The target is Cse2/CasB, a bacterial type I-E CRISPR-associated protein, and the binder is a nanobody.

Target sequence: MNTPESRWPSAQVPALARALADPHFSNGERAALKRMGLEGPAPLALHRFILRQVEETWQGEHWTPRWRALICALAIQRDGGFDPSRPWGQALAEARFAESRLERLLAAQGDTQLTLALRAARQLAAKGIACDWRQLADLIFSSDPEIRERINTRIARDYYCNLKKD

Starting nanobody sequence: QVQLQESGGGLVQAGGSLRLSCAASRSDVTIVVTNWYRQPPGMQRELVATITLGGGTDYADSVKGRFTISRDRARNTVYLQMNSLKPEDTGVYYCNAIEDDFDTYDSYNYWGQGTQVTVSS

Predicted structure:
């Protein structure tokens, strides 16, 4: 008698980040995940990672573009890139991510949202800023307007409360 | 606490149809996903269909084109319309609801008691 795990994607993020940081994780697979981006065919490394690390409920084709974006975002981060004490919106402010880019990201949907989210993740990687990627997962997996507005508000608050003056 | 009640199962001839219902006891918690699982005799539960709060759906390959998941928000109920039923669709069908807390990232699962579907040759 087994009850399948069915946690919401943001609850799975710490384990995904740990898996990508594990010294036993294949260097070839990690490199493929880092460079896969969002265009073109998904590499076999992504399909293997989803099968091995993502709970079964979430492995369907409907979810795959969101997982691709999130997993790529995690894979490109420097060692120790997951920090549950620093909200993602705060990290964006500390990275000096432009206010206008955040506005576009929070207004975007679908493939555009994923593209803008990954670009934000690349800026965090370039700055070496560790953060709580669970906030990004909530943003890209939530499709309900009321839930999205709540998530957007939290990200914006974390951003503006931490925005440095010149 | 959310309680889920499945209904609509039964005995049906191959090629027939059934509609399963999953009624939730509360509407004041955020259910971000509702799933239908099934457990064939002597086998593990397997995911059949998913509907998100925003209306996105997904299906197991074995049921695509034959099963449809839908939601009636007013009745706080999720449905599984099962058409062109086959003997291999036989099993106990379970409703699963996932709650998420955006502030704490805690995630909670609720399960119904199951409803039997038997498809005869």
């Amino acid at each position: 008698m087994n009850t399948p795990e069915s946690r919401w994607p943001s609850a799975q993020v710490p384990a995904l980040a740990r898996a990508l940081a594990d010294p036993h994780f294949s260097n070839g697979e990690r490199a493929a995940l880092k460079r896969m981006g969002l265009e073109g065919p998904a590499p076999l490394a992504l399909h293997r990672f989803i099968l091995r690390q993502v709970e079964e409920t979430w492995q369907g084709e409907h979810w795959t573009p969101r997982w691709r974006a999130l997993i790529c975002a995690l894979a490109i981060q420097r060692d120790g890139g997951f920090d549950p004490s620093r909200p993602w919106g705060q990290a964006l402010a500390e990275a000096r991510f432009a206010e206008s880019r955040l506005e576009r990201l929070l207004a975007a949907q679908g493939d555009t949202q994923l593209t803008l989210a990954l670009r934000a993740a690349r800026q965090l990687a370039a700055k070496g800023i560790a953060c709580d990627w669970r906030q990004l997962a909530d943003l890209i997996f939530s499709s309900d307007p009321e839930i999205r507005e709540r998530i957007n508000t939290r990200i914006a608050r974390d951003y503006y409360c931490n925005l440095k003056k010149d | 606490q959310v309680q889920l009640q499945e209904s609509g199962g039964g005995l049906v001839q191959a090629g027939g149809s059934l509609r399963l219902s999953c009624a939730a006891s509360r509407s004041d918690v955020t259910i971000v996903v509702t799933n239908w699982y099934r457990q064939p005799p002597g086998m593990q539960r397997e995911l059949v269909a998913t509907i998100t709060l925003g209306g996105g759906t997904d299906y197991a390959d074995s049921v695509k084109g034959r099963f449809t998941i839908s939601r009636d928000r007013a009745r706080n109920t999720v449905y599984l319309q099962m058409n062109s039923l086959k003997p291999e669709d036989t099993g106990v069908y379970y409703c699963n609801a996932i709650e998420d807390d955006f502030d704490t990232y805690d995630s909670y699962n609720y399960w119904g008691q199951g409803t039997q579907v038997t498809v005869s040759s």

Residues are numbered sequentially along each chain, not by an antibody scheme. The site combines the target's N-terminal segment around Trp8, a stretch containing Trp58, His62 and Trp63, and a largely helical region from Arg134 to Arg154. All structures and outcomes are computational predictions for this interface, not measurements. Each variant is built on, and compared with, the best design so far, called the current lead.

## Variant 1: position 103

With tyrosine in place of Asp103 in CDR3, predicted binding suffers. The aspartate forms salt bridges with the target's Arg150 and Arg154, whereas tyrosine only grazes Arg154. Losing a negative charge beside these arginines probably explains the decline, and Asp103 stays.

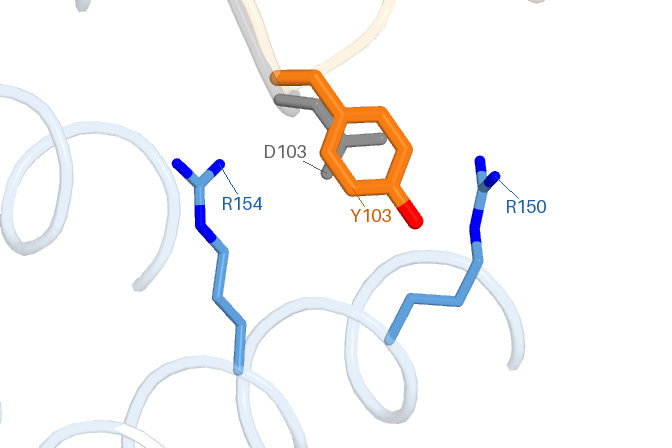
Tyrosine in place of Asp103 near target Arg150 and Arg154, with the old side chain gray, the new one orange and target residues blue. These views use one predicted model apiece and draw its polar contacts as dashes; the text goes by what most predictions agree on, which may be fewer bonds.

## Variant 2: position 105

Glutamine in place of Tyr105 in CDR3 probably brings a large loss in affinity. The tyrosine lies against the target's Arg134, Gln135 and Asp138, and with glutamine the binder cannot be placed reliably. A flexible amide may be a poor substitute for the broad ring, which is kept.

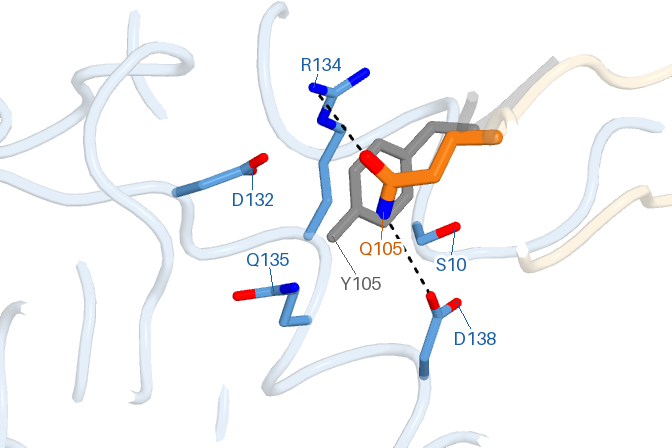
Glutamine in place of Tyr105, with target Ser10, Asp132, Arg134, Gln135 and Asp138.

## Variant 3: position 107

In the variant with isoleucine in place of Ser107 in CDR3, predicted recognition is far poorer than in the current lead. Serine rests against target Arg7 and hydrogen-bonds to the backbone of Trp8. Isoleucine has no hydroxyl and may crowd this close approach, although no dependable model of the complex emerges to show it. Serine stays.

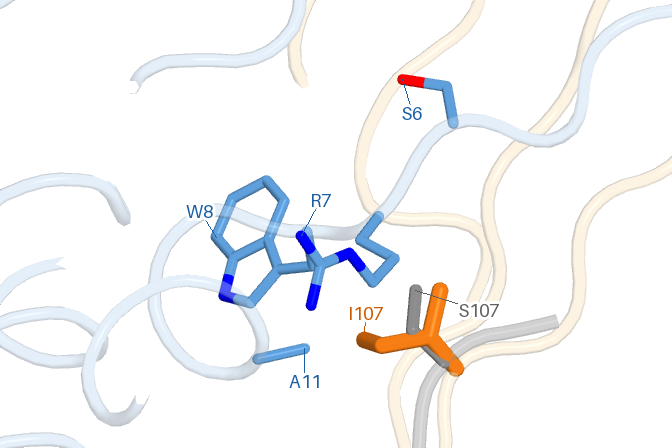
Isoleucine in place of Ser107, with target Ser6, Arg7, Trp8 and Ala11.

## Variant 4: position 35

The binder with aspartate in place of Asn35 in CDR1 is predicted to grip the target less tightly. Asparagine only brushes target Thr57, and the mutant's placement is uncertain, so the contacts explain little. A charge may be costly in a partly enclosed position. The mutation is dropped.

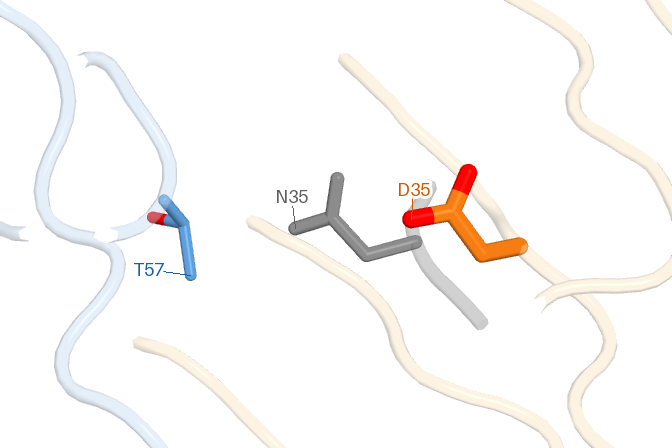
Aspartate in place of Asn35, with target Thr57.

## Variant 5: position 98

Predicted binding improves with valine in place of Ile98 in CDR3. Isoleucine contacts the target's Ser6 and Trp58, while the shorter valine keeps only Ser6, and the binder's Tyr105 loses contact with target Asp138. These losses do not account for the gain. The variant becomes the current lead.

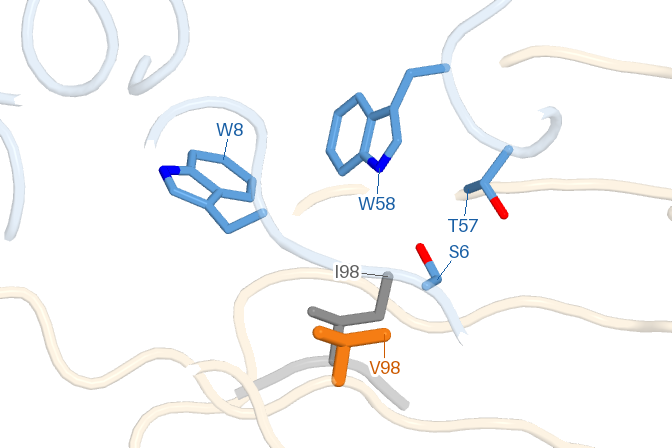
Valine in place of Ile98, with target Ser6, Trp8, Thr57 and Trp58.

## Variant 6: position 56

If glutamate in place of Gly56 in CDR2 is tested, it is expected to come out far ahead of the current lead. Glycine scarcely reaches target His62. Glutamate forms a salt bridge with the target's Arg66, hydrogen-bonds to His62 and Ser143, and lies against Trp63. It appears to supply both the reach and the charge that this polar patch can use.

Elsewhere, the binder's Asp58 gains a hydrogen bond to target Trp63, and the backbone of its Asp101 gains one to target Arg150. The glutamate is carried forward.

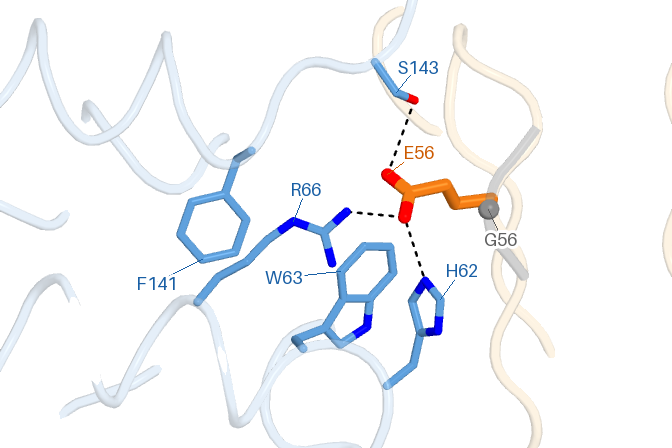
Glutamate in place of Gly56, with target His62, Trp63, Arg66, Phe141 and Ser143.

## Variant 7: position 54

With threonine in place of Gly54 in CDR2, predicted binding suffers badly. Threonine presses against the target's Ser143 and Asp144, which glycine hardly meets, but the binder's Glu56 loses its hydrogen bond to Ser143. A branched side chain may shift the loop and disturb a more valuable interaction. Glycine stays.

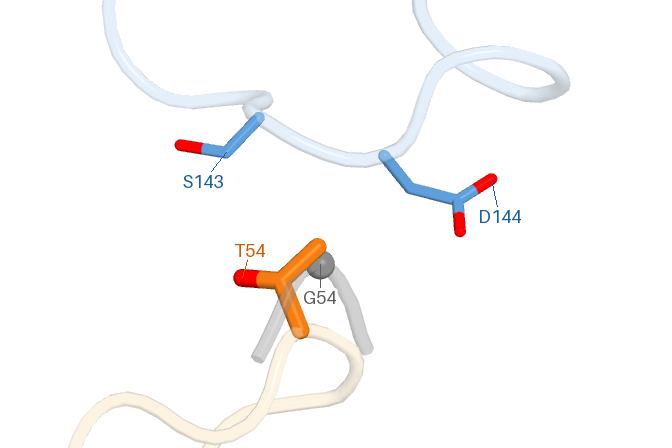
Threonine in place of Gly54, with target Ser143 and Asp144.

## Variant 8: positions 53, 54 and 103

Asparagine in place of both Leu53 and Gly54, with glutamate in place of Asp103, probably lowers affinity. Asn53 keeps the leucine's contact with target Asp144 but not with Ile147, and Asn54 adds a hydrogen bond to target Ser143. Glu103 retains the negative charge yet loses the salt bridge to target Arg154, suggesting that side-chain length matters. No single mutation can be blamed, and none is kept.

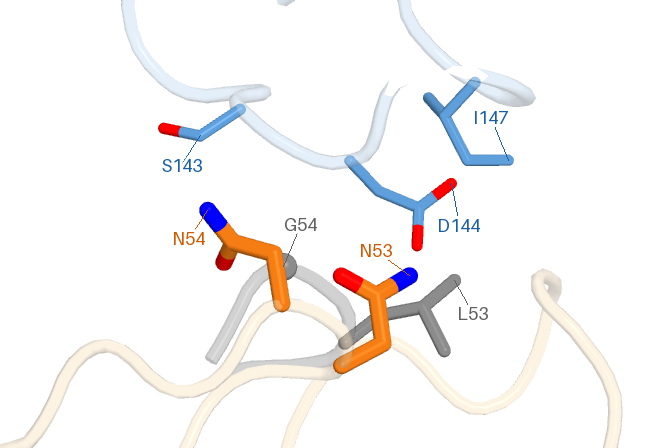
Asparagine in place of Gly54 and Leu53, with target Ser143, Asp144 and Ile147.

## Variant 9: positions 101, 103 and 107

With leucine in place of Asp101, tyrosine in place of Asp103 and arginine in place of Ser107, predicted recognition is far poorer. The original residues bond to the target's Arg150, Arg154 and Trp8, respectively, and the mutant has no reliable bound arrangement. Removing acids and adding a base plausibly suits this arginine-rich surface poorly, though only Tyr103 has been examined alone. All three are discarded.

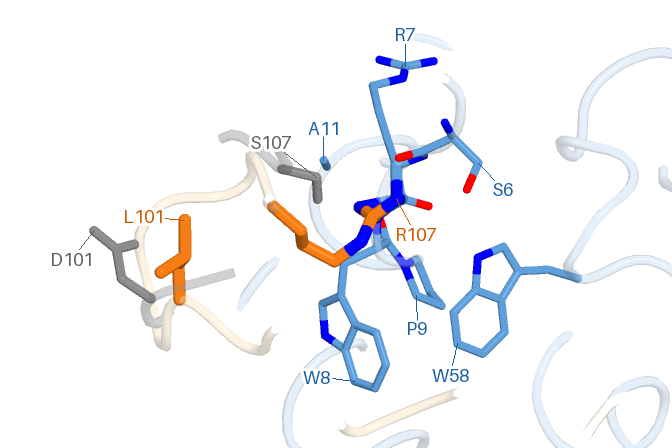
Arginine in place of Ser107 and leucine in place of Asp101, with target Ser6, Arg7, Trp8, Pro9, Ala11 and Trp58.

## Variant 10: positions 53, 96 and 105

The form with isoleucine in place of Leu53, arginine in place of Asn96 and alanine in place of Tyr105 is predicted to hold the target less tightly. Ile53 preserves the leucine's contacts. In CDR3, Arg96 hydrogen-bonds to target Thr57 and the Pro4 backbone, where asparagine only skims Ser6. Ala105 gives up the tyrosine's packing against target Ser10 and Arg134. The missing ring is a plausible cause, but it is not isolated here. The current lead is unchanged.

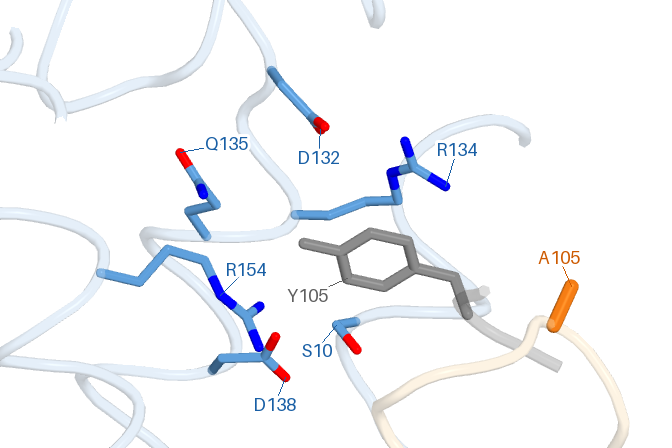
Alanine in place of Tyr105, with target Ser10, Asp132, Arg134, Gln135, Asp138 and Arg154.

## Variant 11: position 30

Predicted binding remains comparable with lysine in place of Thr30 in CDR1. Lysine makes fuller contact with target Ile147, but it brings a positive charge near Arg150, and the binder's Leu53 loses its own contact with Ile147. These effects may cancel, and threonine stays.

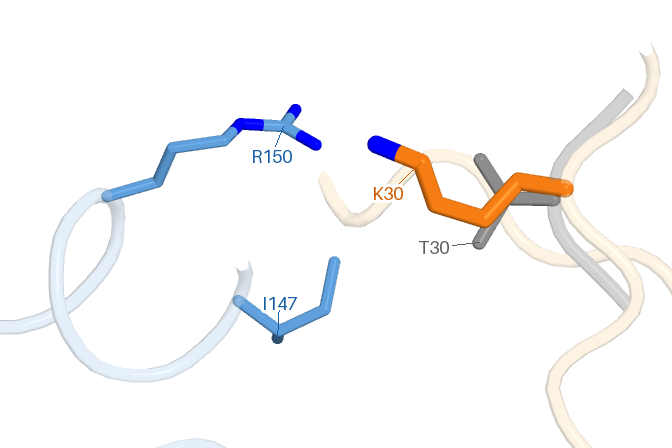
Lysine in place of Thr30, with target Ile147 and Arg150.

## Variant 12: position 105

Arginine in place of Tyr105 is expected to come out behind the current lead. It still lies against target Arg134 and gains a salt bridge with Asp138, but it loses the Ser10 contact and places its charge near Arg134 and Arg154. Together with the glutamine result, this suggests that a neutral aromatic ring suits the patch better. Tyrosine is retained.

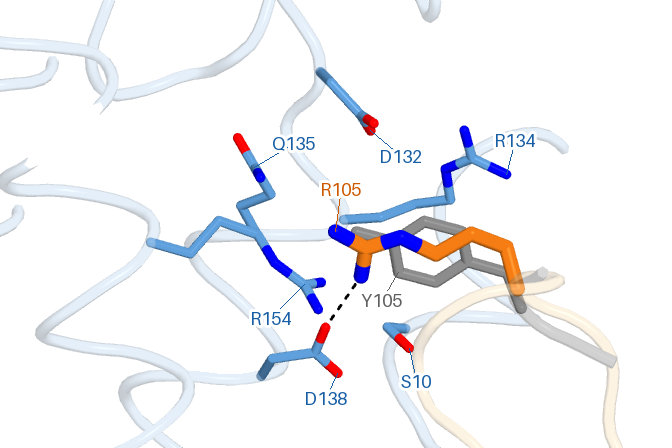
Arginine in place of Tyr105, with target Ser10, Asp132, Arg134, Gln135, Asp138 and Arg154.

## Variant 13: position 35

With serine in place of Asn35, predicted binding is essentially unaffected. Both residues make only marginal contact with target Thr57. Tolerance of serine fits the idea that the earlier aspartate is penalized for its charge. Asparagine stays.

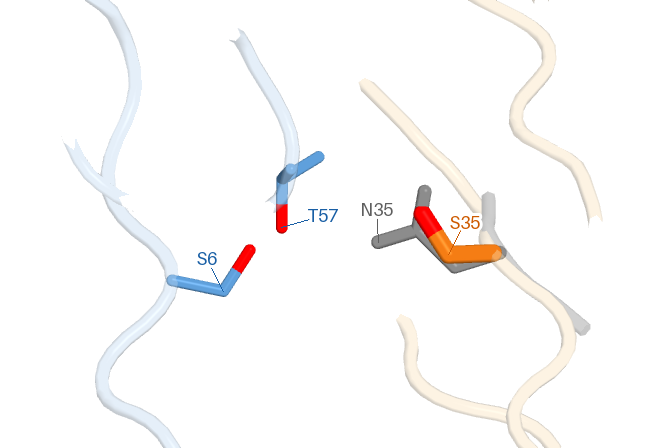
Serine in place of Asn35, with target Ser6 and Thr57.

## Variant 14: positions 33, 53 and 100

Asparagine in place of Val33, serine in place of Leu53 and histidine in place of Asp100 probably give a gain in affinity. In CDR1, Asn33 meets target Trp58 as valine does. Ser53 keeps target Asp144 but releases Ile147, which the binder's Val29 now contacts along with Glu146. In CDR3, His100 retains the packing against target Trp8 and adds a hydrogen bond to Ser10. That bond may help, but the mutations cannot be credited separately. All three enter the current lead.

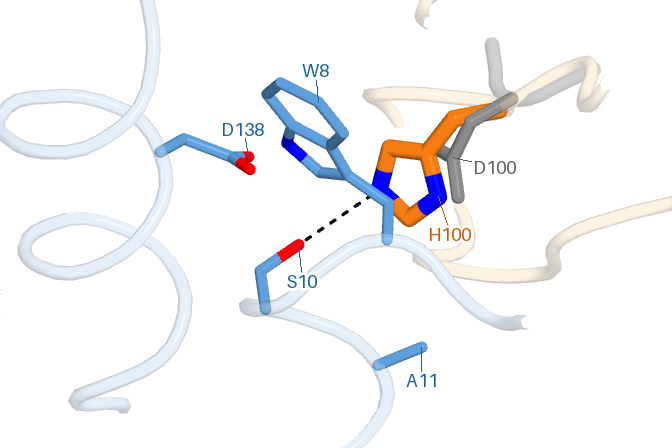
Histidine in place of Asp100, with target Trp8, Ser10, Ala11 and Asp138.

## Variant 15: position 58

In the variant with threonine in place of Asp58 in CDR2, predicted recognition matches the current lead. Threonine gives up the hydrogen bond to target Trp63, while still resting against that residue and now also His62. The exchange appears even, and aspartate stays.

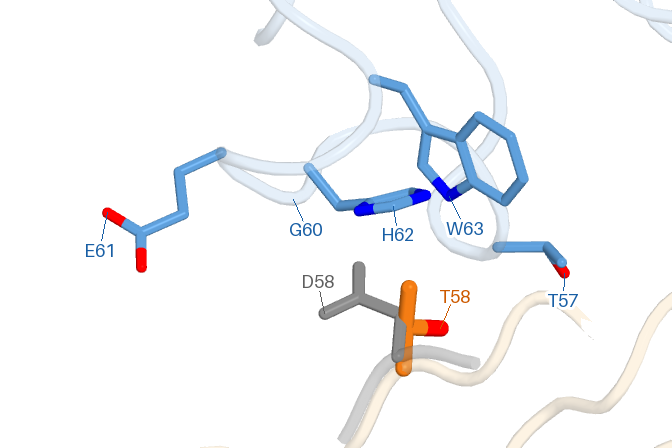
Threonine in place of Asp58, with target Thr57, Gly60, Glu61, His62 and Trp63.

## Variant 16: positions 29, 58 and 98

The form with isoleucine in place of both Val29 and Val98, and threonine in place of Asp58, is predicted to grip about as tightly as the current lead. In CDR1, Ile29 keeps target Glu146 but loses Ile147, and Thr58 repeats its earlier exchange. Ile98 meets target Ser6 more fully than valine now does. Restoring it carries no evident net cost in this combination, so the advantage of valine may depend on context. None of the mutations is adopted.

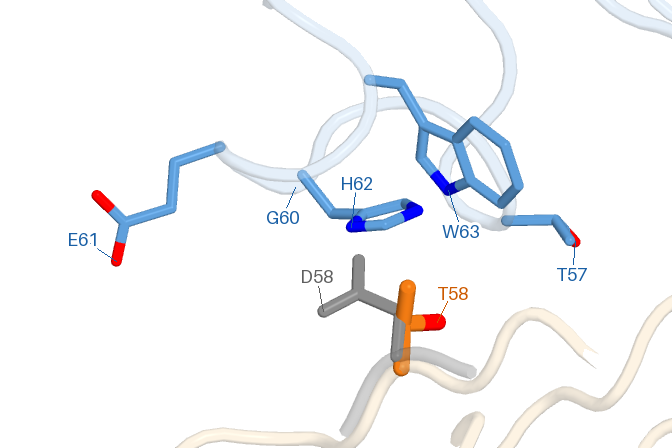
Threonine in place of Asp58, with target Thr57, Gly60, Glu61, His62 and Trp63.

## Final design

The best design overall is variant 14, which differs from the start by Asn33, Ser53, Glu56, Val98 and His100. Its interface is modelled with confidence, and its predicted binding is far better than that of the starting nanobody.

Final sequence: QVQLQESGGGLVQAGGSLRLSCAASRSDVTIVNTNWYRQPPGMQRELVATITSGGETDYADSVKGRFTISRDRARNTVYLQMNSLKPEDTGVYYCNAVEHDFDTYDSYNYWGQGTQVTVSS

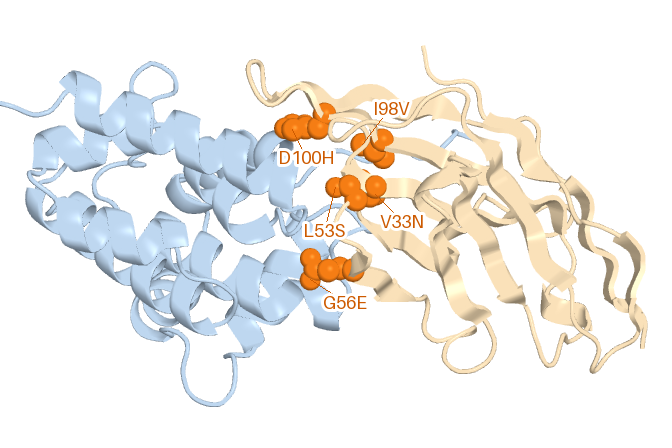
The final complex, with the target pale blue, the binder pale orange and side chains that differ from the start as orange spheres.

## What the target asks of a binder

The predictions favor acidic side chains that reach the target's arginines: glutamate at binder position 56 for Arg66 and the neighboring His62 and Ser143, and aspartate at 103 for Arg154. They also favor tyrosine at 105 against target Arg134, a small hydroxyl-bearing serine at 107 beside the target's Trp8 backbone, and glycine at 54, which seems to leave Glu56 well placed.

Asn33, Ser53 and His100 are supported as a set, and valine is modestly preferred at 98. The binder's Phe102 and framework residues Tyr37, Arg45, Leu47 and Trp111 add packing in the model but are never varied. Positions 30, 35 and 58 tolerate the lysine, serine and threonine tried there, respectively.

The predictions argue against bulk at 54 or 107, aspartate at 35, replacing Asp103 or the ring at 105, and added positive charge in CDR3 near the target's arginines. A new contact appears to help only when it does not cost a better one.